The binder covers a patch of β-sheet and an adjoining loop on the bacterial copper chaperone CopZ, where exposed hydrophobic side chains lie beside several lysines and a glutamate. It is a 79-residue minibinder that meets this surface with two helices. All structures and binding effects described here are computed, and none has been measured.

Target sequence: MKRKFQINGISCGGCISRVKKTLEEHPKIEKAEIFLAPKGATIITMKETLSVDELQKQLSNLEGYTIEKL

Starting binder sequence: SEYFSDEEIEEVIELMKEFAEKNIPKSLSERDAMELRQAFVFEAYDVLDEEIENLEEAIEILKKMFRELLEERMRRLNQ

In the starting model, helix 1 of the binder makes mostly polar contacts. Asp6 hydrogen-bonds to the backbone of target Met1, Glu10 forms salt bridges with target Lys2 and Lys31, and Lys17 pairs with target Glu33. Helix 2 lies across target Phe35 and Ile43 and the loop residues Leu36 and Ala37. Each mutant is built on, and compared with, the best design so far, called the template.

## Mutant 1: I9L

Taken on its own, I9L is predicted to disfavor binding. Ile9, in helix 1 of the binder, rests against target Lys2, whereas the leucine mutant cannot be placed on the target with confidence. The two side chains are equal in size, so branching may matter, although this one contact does not readily explain the loss.

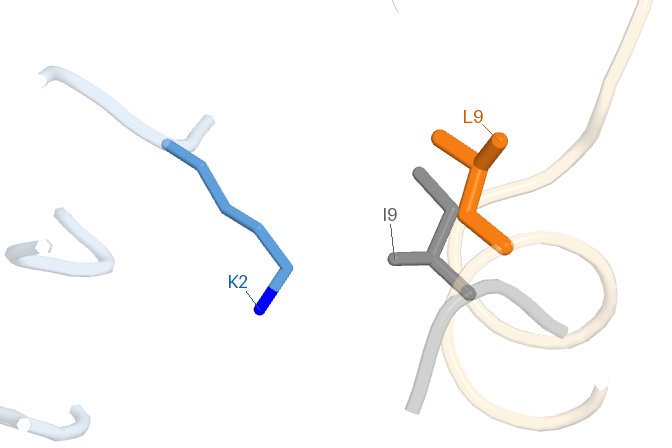
The I9L site beside target Lys2, with the old side chain in gray, the new one in orange and the target residue in blue. Dashes in these pictures mark polar contacts in a single prediction; the description keeps to bonds found in a majority of the models.

## Mutant 2: Q38L and F42I

With Q38L and F42I together, the predicted grip on the target loosens. In helix 2 of the template, Gln38 lies against target Phe35, Leu36 and Ala37 and hydrogen-bonds to the backbone of the last two. Binder Phe42 contacts target Lys4, Phe35, Ala41 and Ile43. The mutant has no reliable bound model, and the loss of the amide, the aromatic ring or both could be responsible.

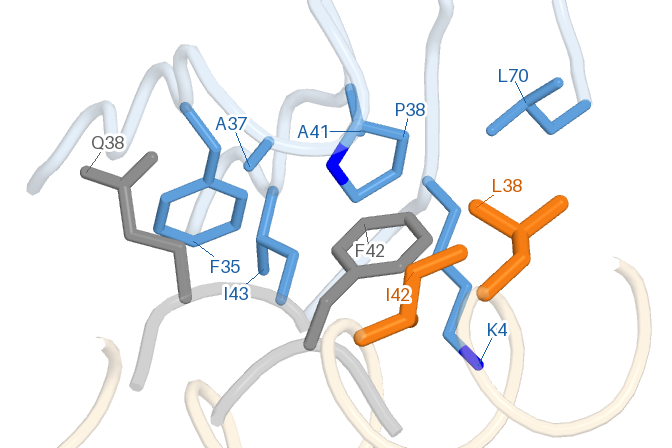
Q38L and F42I with target Lys4, Phe35, Ala37, Pro38, Ala41, Ile43 and Leu70.

## Mutant 3: D46P

Computed binding by the D46P mutant trails that of the template. Binder Asp46 forms a salt bridge with target Lys4, and with proline in its place no convincing complex emerges. Proline removes the charge and also lacks the backbone NH used in helical hydrogen bonding, so distortion of helix 2 may contribute.

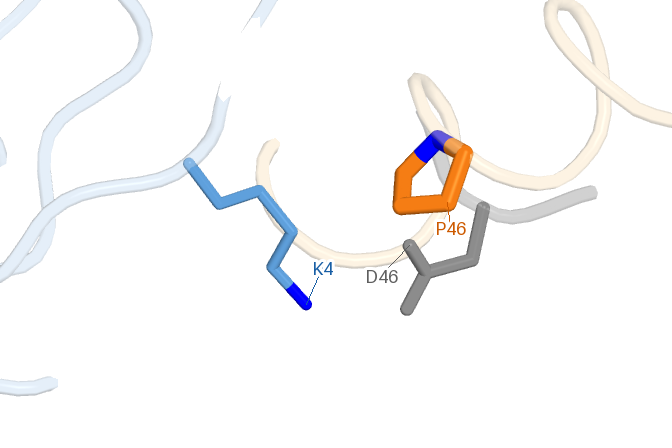
The D46P site next to target Lys4.

## Mutant 4: F42S

The modelled interface of F42S is likely worse than that of the template. Serine replaces the ring that covers target Phe35, Ala41 and Ile43, and the binder's placement becomes uncertain. A small polar side chain probably leaves this hydrophobic surface poorly covered.

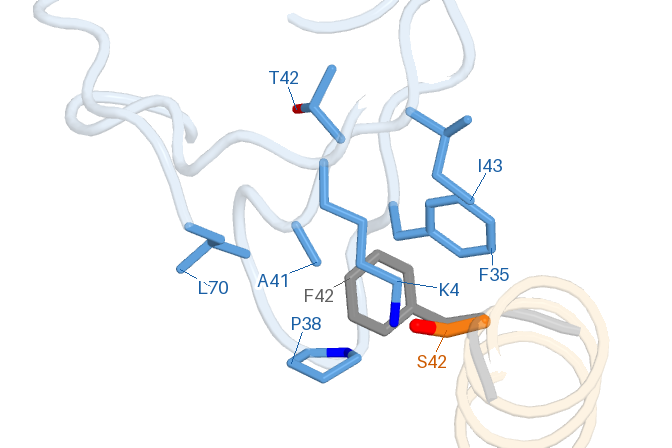
F42S laid onto the template's pose, with target residues including Lys4, Phe35, Ala41 and Ile43.

## Mutant 5: K17N and A39M

Taken as a pair, K17N and A39M are predicted to disfavor binding. In the template, Lys17 forms a salt bridge with target Glu33, and Ala39 shares a backbone-to-backbone hydrogen bond with target Ala37. The mutant adopts no dependable binding position. Asparagine cannot supply the charge, and methionine may crowd the close approach to the loop, but the two effects cannot be separated.

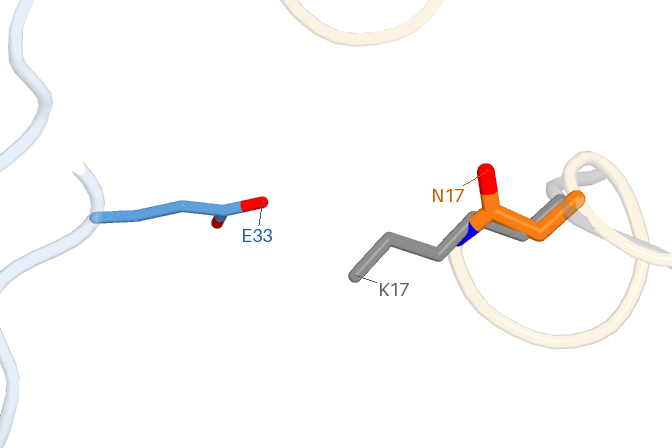
K17N laid onto the template's pose, near target Glu33.

## Mutant 6: Q38M

The grip of the Q38M mutant is expected to loosen. Methionine is about as long as glutamine but lacks the amide suited to hydrogen bonding with the backbone of target Leu36 and Ala37, and no well-defined complex results. This single mutation suggests that the loop needs a polar partner at binder position 38.

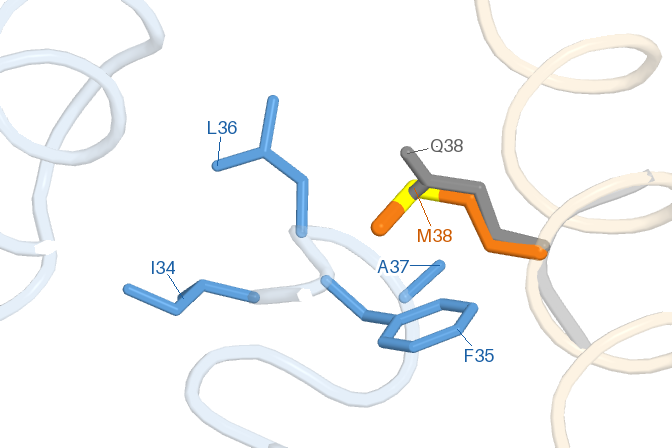
Q38M superposed on the template's pose, with target Ile34, Phe35, Leu36 and Ala37.

## Mutant 7: Q38M and F42L

Predicted binding with Q38M and F42L falls short of the template's. The binder gives up both the amide facing the target loop and the ring over target Phe35 and Ile43, and its bound position is unresolved. Because Q38M is already unfavorable alone, the result says little about leucine at position 42.

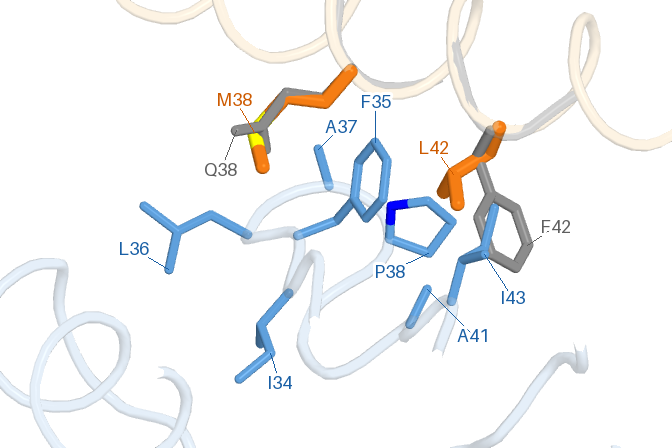
Q38M and F42L laid onto the template's pose, with target Ile34 through Pro38, Ala41 and Ile43.

## Mutant 8: F42W

The computed interface of F42W is far better than that of the template. Binder Trp42 keeps the phenylalanine's contacts with target Lys4, Phe35, Ala41 and Ile43 and extends to Pro38, Thr42 and Leu70. This model also shows a backbone hydrogen bond to target Lys4. The larger indole ring probably helps by burying more of the hydrophobic patch. F42W is carried forward in the new template.

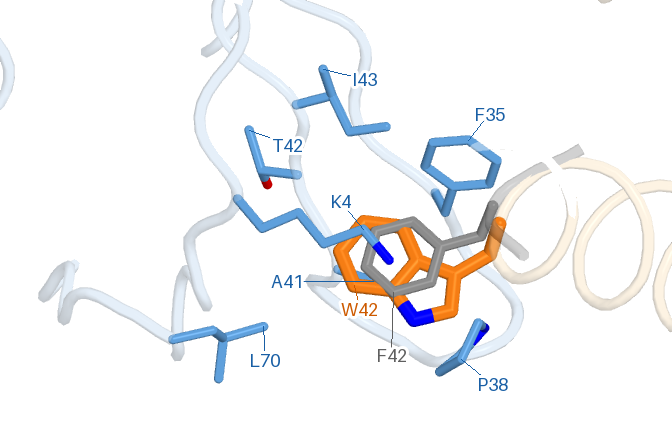
F42W among target Lys4, Phe35, Pro38, Ala41, Thr42, Ile43 and Leu70.

## Mutant 9: D46E

By itself, D46E appears to weaken predicted binding. The salt bridge from binder Asp46 to target Lys4 gives way to a glancing contact, and binder Ile9 loses its packing against target Lys2. Since the charge is unchanged, the extra methylene may place the carboxylate poorly and shift the binder a little.

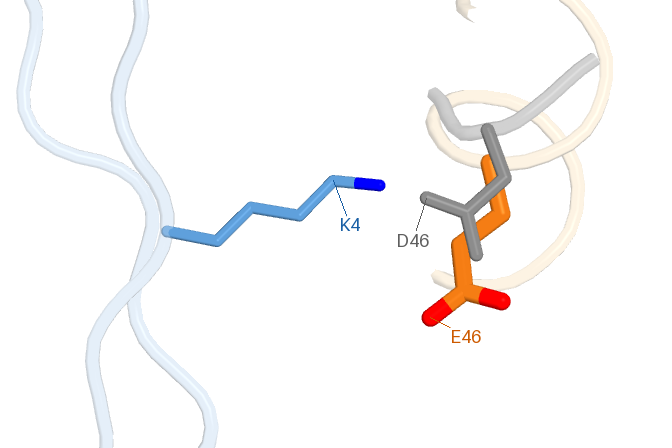
The D46E site with target Lys4.

## Mutant 10: Q38D

The modelled grip of the Q38D mutant tightens. In this template, Gln38 touches target Phe35 and Ala37 and hydrogen-bonds to the backbone of Leu36 and Ala37. Asp38 keeps only the Leu36 hydrogen bond but packs against all three residues. Elsewhere, binder Glu35 gains contact with target Leu36 and binder Tyr45 with target Phe35, while binder Arg31 comes near the like-charged target Lys39.

A shorter polar side chain may let helix 2 settle closer, outweighing the lost bond and any repulsion. Q38D joins F42W in the template.

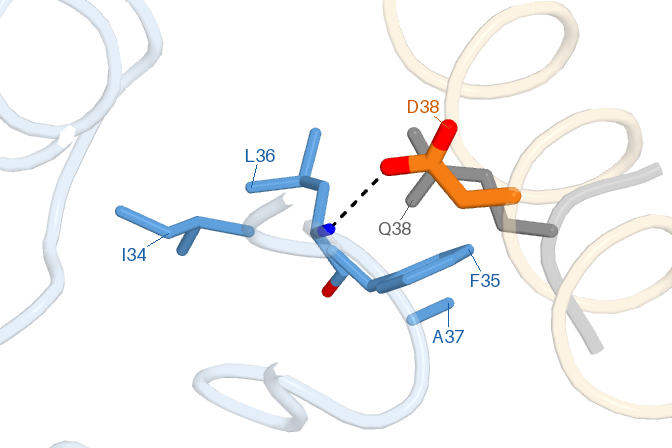
Q38D beside target Ile34, Phe35, Leu36 and Ala37.

## Mutant 11: Y45V

Computed binding by the Y45V mutant falls far behind that of the template. Binder Tyr45 lies against target Lys2, Phe35 and Ile43 and hydrogen-bonds to Glu33. Valine touches target Lys2, Lys4 and Ile43 but reaches neither Phe35 nor Glu33. Packing is also lost between binder Glu10 and target Lys2, and between binder Glu35 and target Leu36. The tyrosine seems to suit this site by spanning its hydrophobic and charged parts.

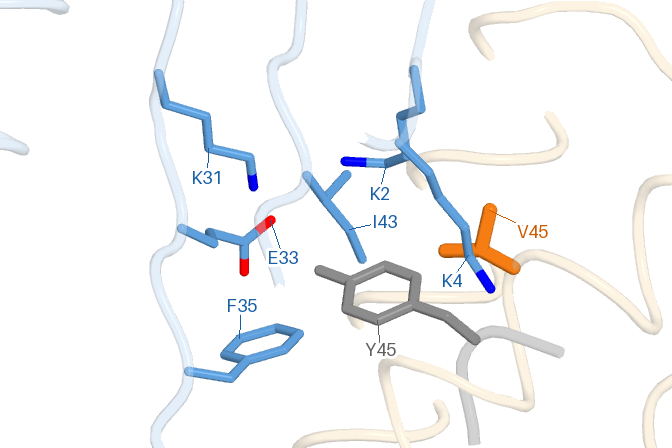
Y45V with target Lys2, Lys4, Lys31, Glu33, Phe35 and Ile43.

## Mutant 12: W42I

The predicted interface of W42I is far worse than the template's. Binder Trp42 spreads across target Phe35, Pro38, Ile43, Leu70 and their neighbors, while the isoleucine mutant yields no trustworthy complex. Hydrophobicity alone appears insufficient here, probably because a compact, branched side chain cannot cover the same area.

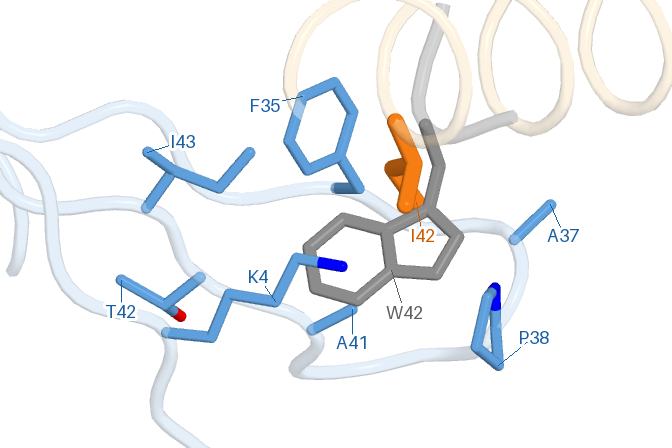
W42I with target Lys4, Phe35, Ala37, Pro38, Ala41, Thr42 and Ile43.

## Mutant 13: I9D

Taken on its own, I9D is predicted to be roughly neutral for binding. Ile9 only grazes target Lys2 in this template, and aspartate makes no persistent target contact despite its complementary charge. The position therefore seems peripheral at this stage. I9L was tested on the starting design, which may have been more sensitive to change. The template keeps Ile9.

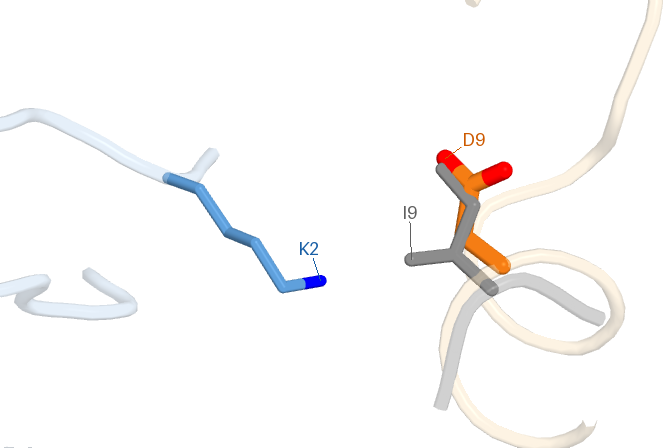
The I9D site near target Lys2.

## Mutant 14: V41L

The computed grip of the V41L mutant loosens. Binder Val41 sits against target Phe35, but leucine hardly meets that ring, and binder Asp38 loses its packing against target Leu36. The longer side chain probably fits the space less well and disturbs the neighboring contact with the loop.

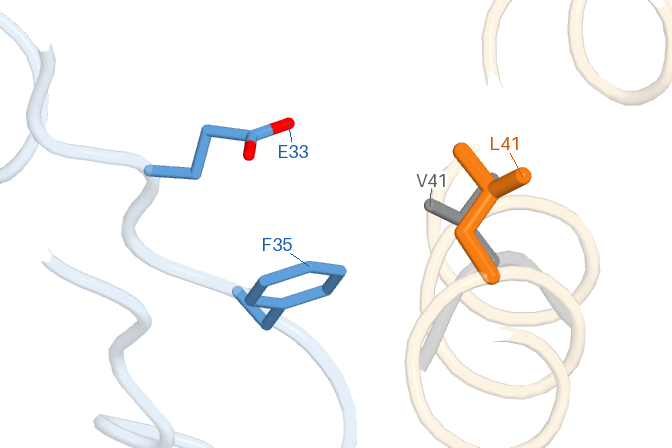
V41L with target Glu33 and Phe35.

## Mutant 15: V41S

Predicted binding by the V41S mutant trails the template's by a wide margin. Serine still contacts target Phe35, as valine does, but binder Glu35 and Asp38 both stop packing against target Leu36. A hydroxyl is presumably a poorer partner for the aromatic ring than valine's methyl groups. Together with V41L, this suggests that both size and nonpolar character matter at position 41.

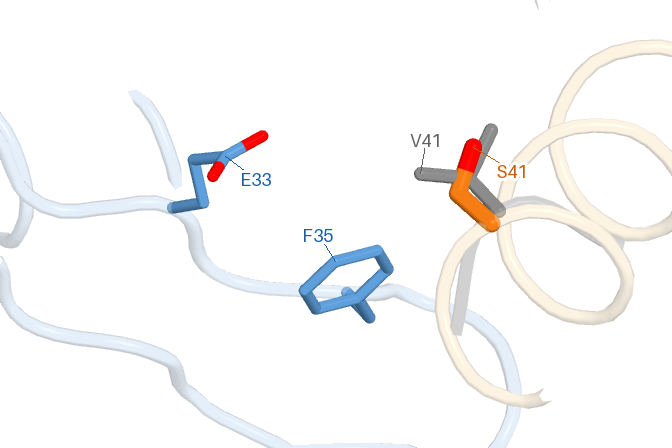
V41S with target Glu33 and Phe35.

## Mutant 16: D38Y

The modelled interface of D38Y is much poorer than that of the template. Binder Asp38 fits against target Phe35, Leu36 and Ala37 and hydrogen-bonds to the Leu36 backbone. With tyrosine, the binder has no clear position on the target. Although tyrosine can form hydrogen bonds, its ring is probably too bulky for this close approach.

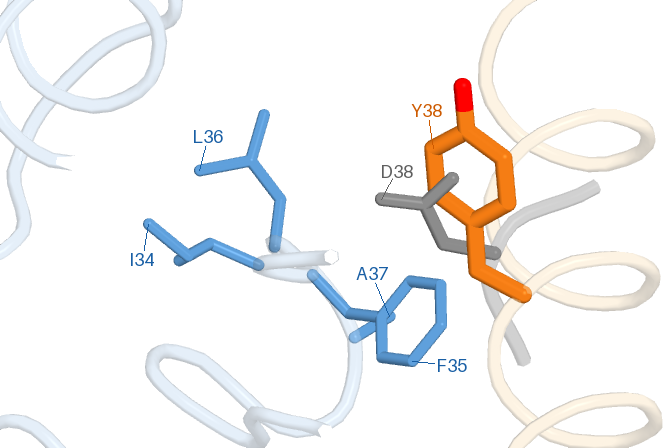
D38Y beside target Ile34, Phe35, Leu36 and Ala37.

## Mutant 17: D38L

On its own, D38L is expected to disfavor binding strongly. Leucine branches as aspartate does, but its side chain cannot hydrogen-bond to the backbone of target Leu36, and the complex is not modelled with confidence. As with Q38M, the likely cause is a nonpolar group facing polar backbone atoms.

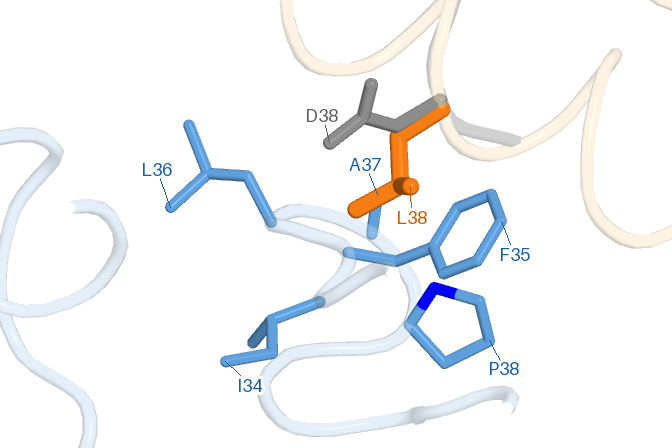
D38L laid onto the template's pose, with target Ile34, Phe35, Leu36, Ala37 and Pro38.

## Mutant 18: E21M and D46V

With E21M and D46V together, the predicted grip tightens. Binder position 21, in helix 1, has no lasting target contact as either glutamate or methionine. Val46 only brushes target Lys4, which now forms its salt bridge with binder Asp49, about one helical turn farther along.

The new pairing may have better geometry, or removing two negative charges may benefit the binder's own fold. Neither mutation is tested alone, so neither can be credited with the gain. Both are carried forward.

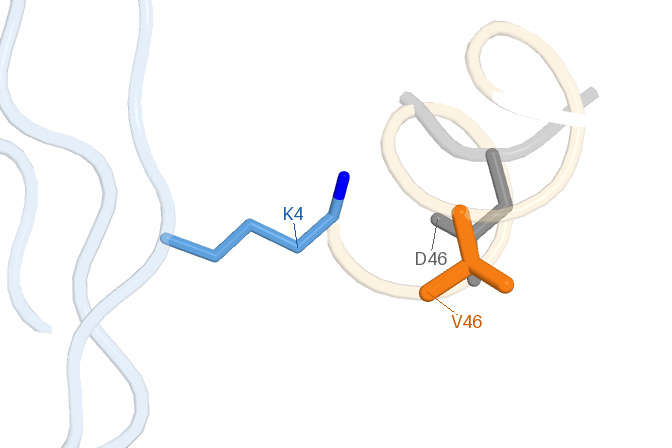
The D46V site next to target Lys4.

## The resulting design

Mutant 18 is the best design overall. It carries E21M, Q38D, F42W and D46V, its interface is modelled with confidence, and its predicted binding is far better than that of the starting design.

Final binder sequence: SEYFSDEEIEEVIELMKEFAMKNIPKSLSERDAMELRDAFVWEAYVVLDEEIENLEEAIEILKKMFRELLEERMRRLNQ

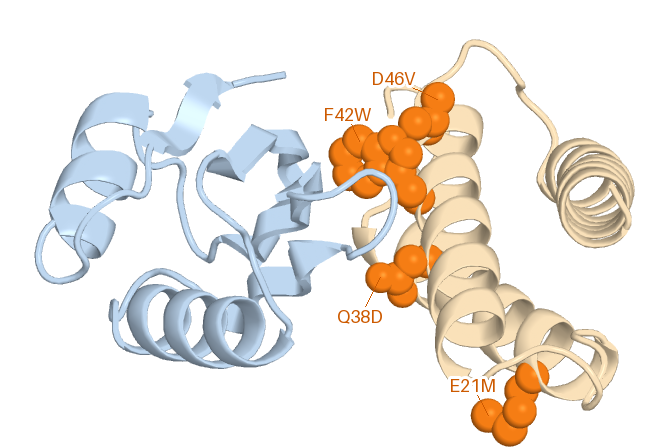
The whole final complex, with the target in pale blue, the binder in pale orange and the side chains that differ from the start as orange spheres.

## What CopZ wants from a binder

The predictions favor an interface carried by binder positions 38, 41, 42 and 45, on one face of helix 2. Position 42 does best with tryptophan, whose broad ring covers the patch around target Phe35, Pro38, Ile43 and Leu70. Position 45 favors tyrosine, which combines packing with a hydrogen bond to target Glu33, and position 41 favors the compact, nonpolar valine against target Phe35. Position 38 prefers a short polar side chain that can bond to the loop backbone, with aspartate ahead of glutamine.

Around this core, the best model pairs binder Glu10 with target Lys2 and Lys31, binder Lys17 with target Glu33, and binder Asp49 with target Lys4. Aspartate at position 46 can also partner that lysine, although it is dispensable in the final design. The predictions argue against serine or isoleucine at 42, valine at 45, leucine or serine at 41, nonpolar or bulky residues at 38, proline or glutamate at 46 and, at least in the starting design, leucine at 9.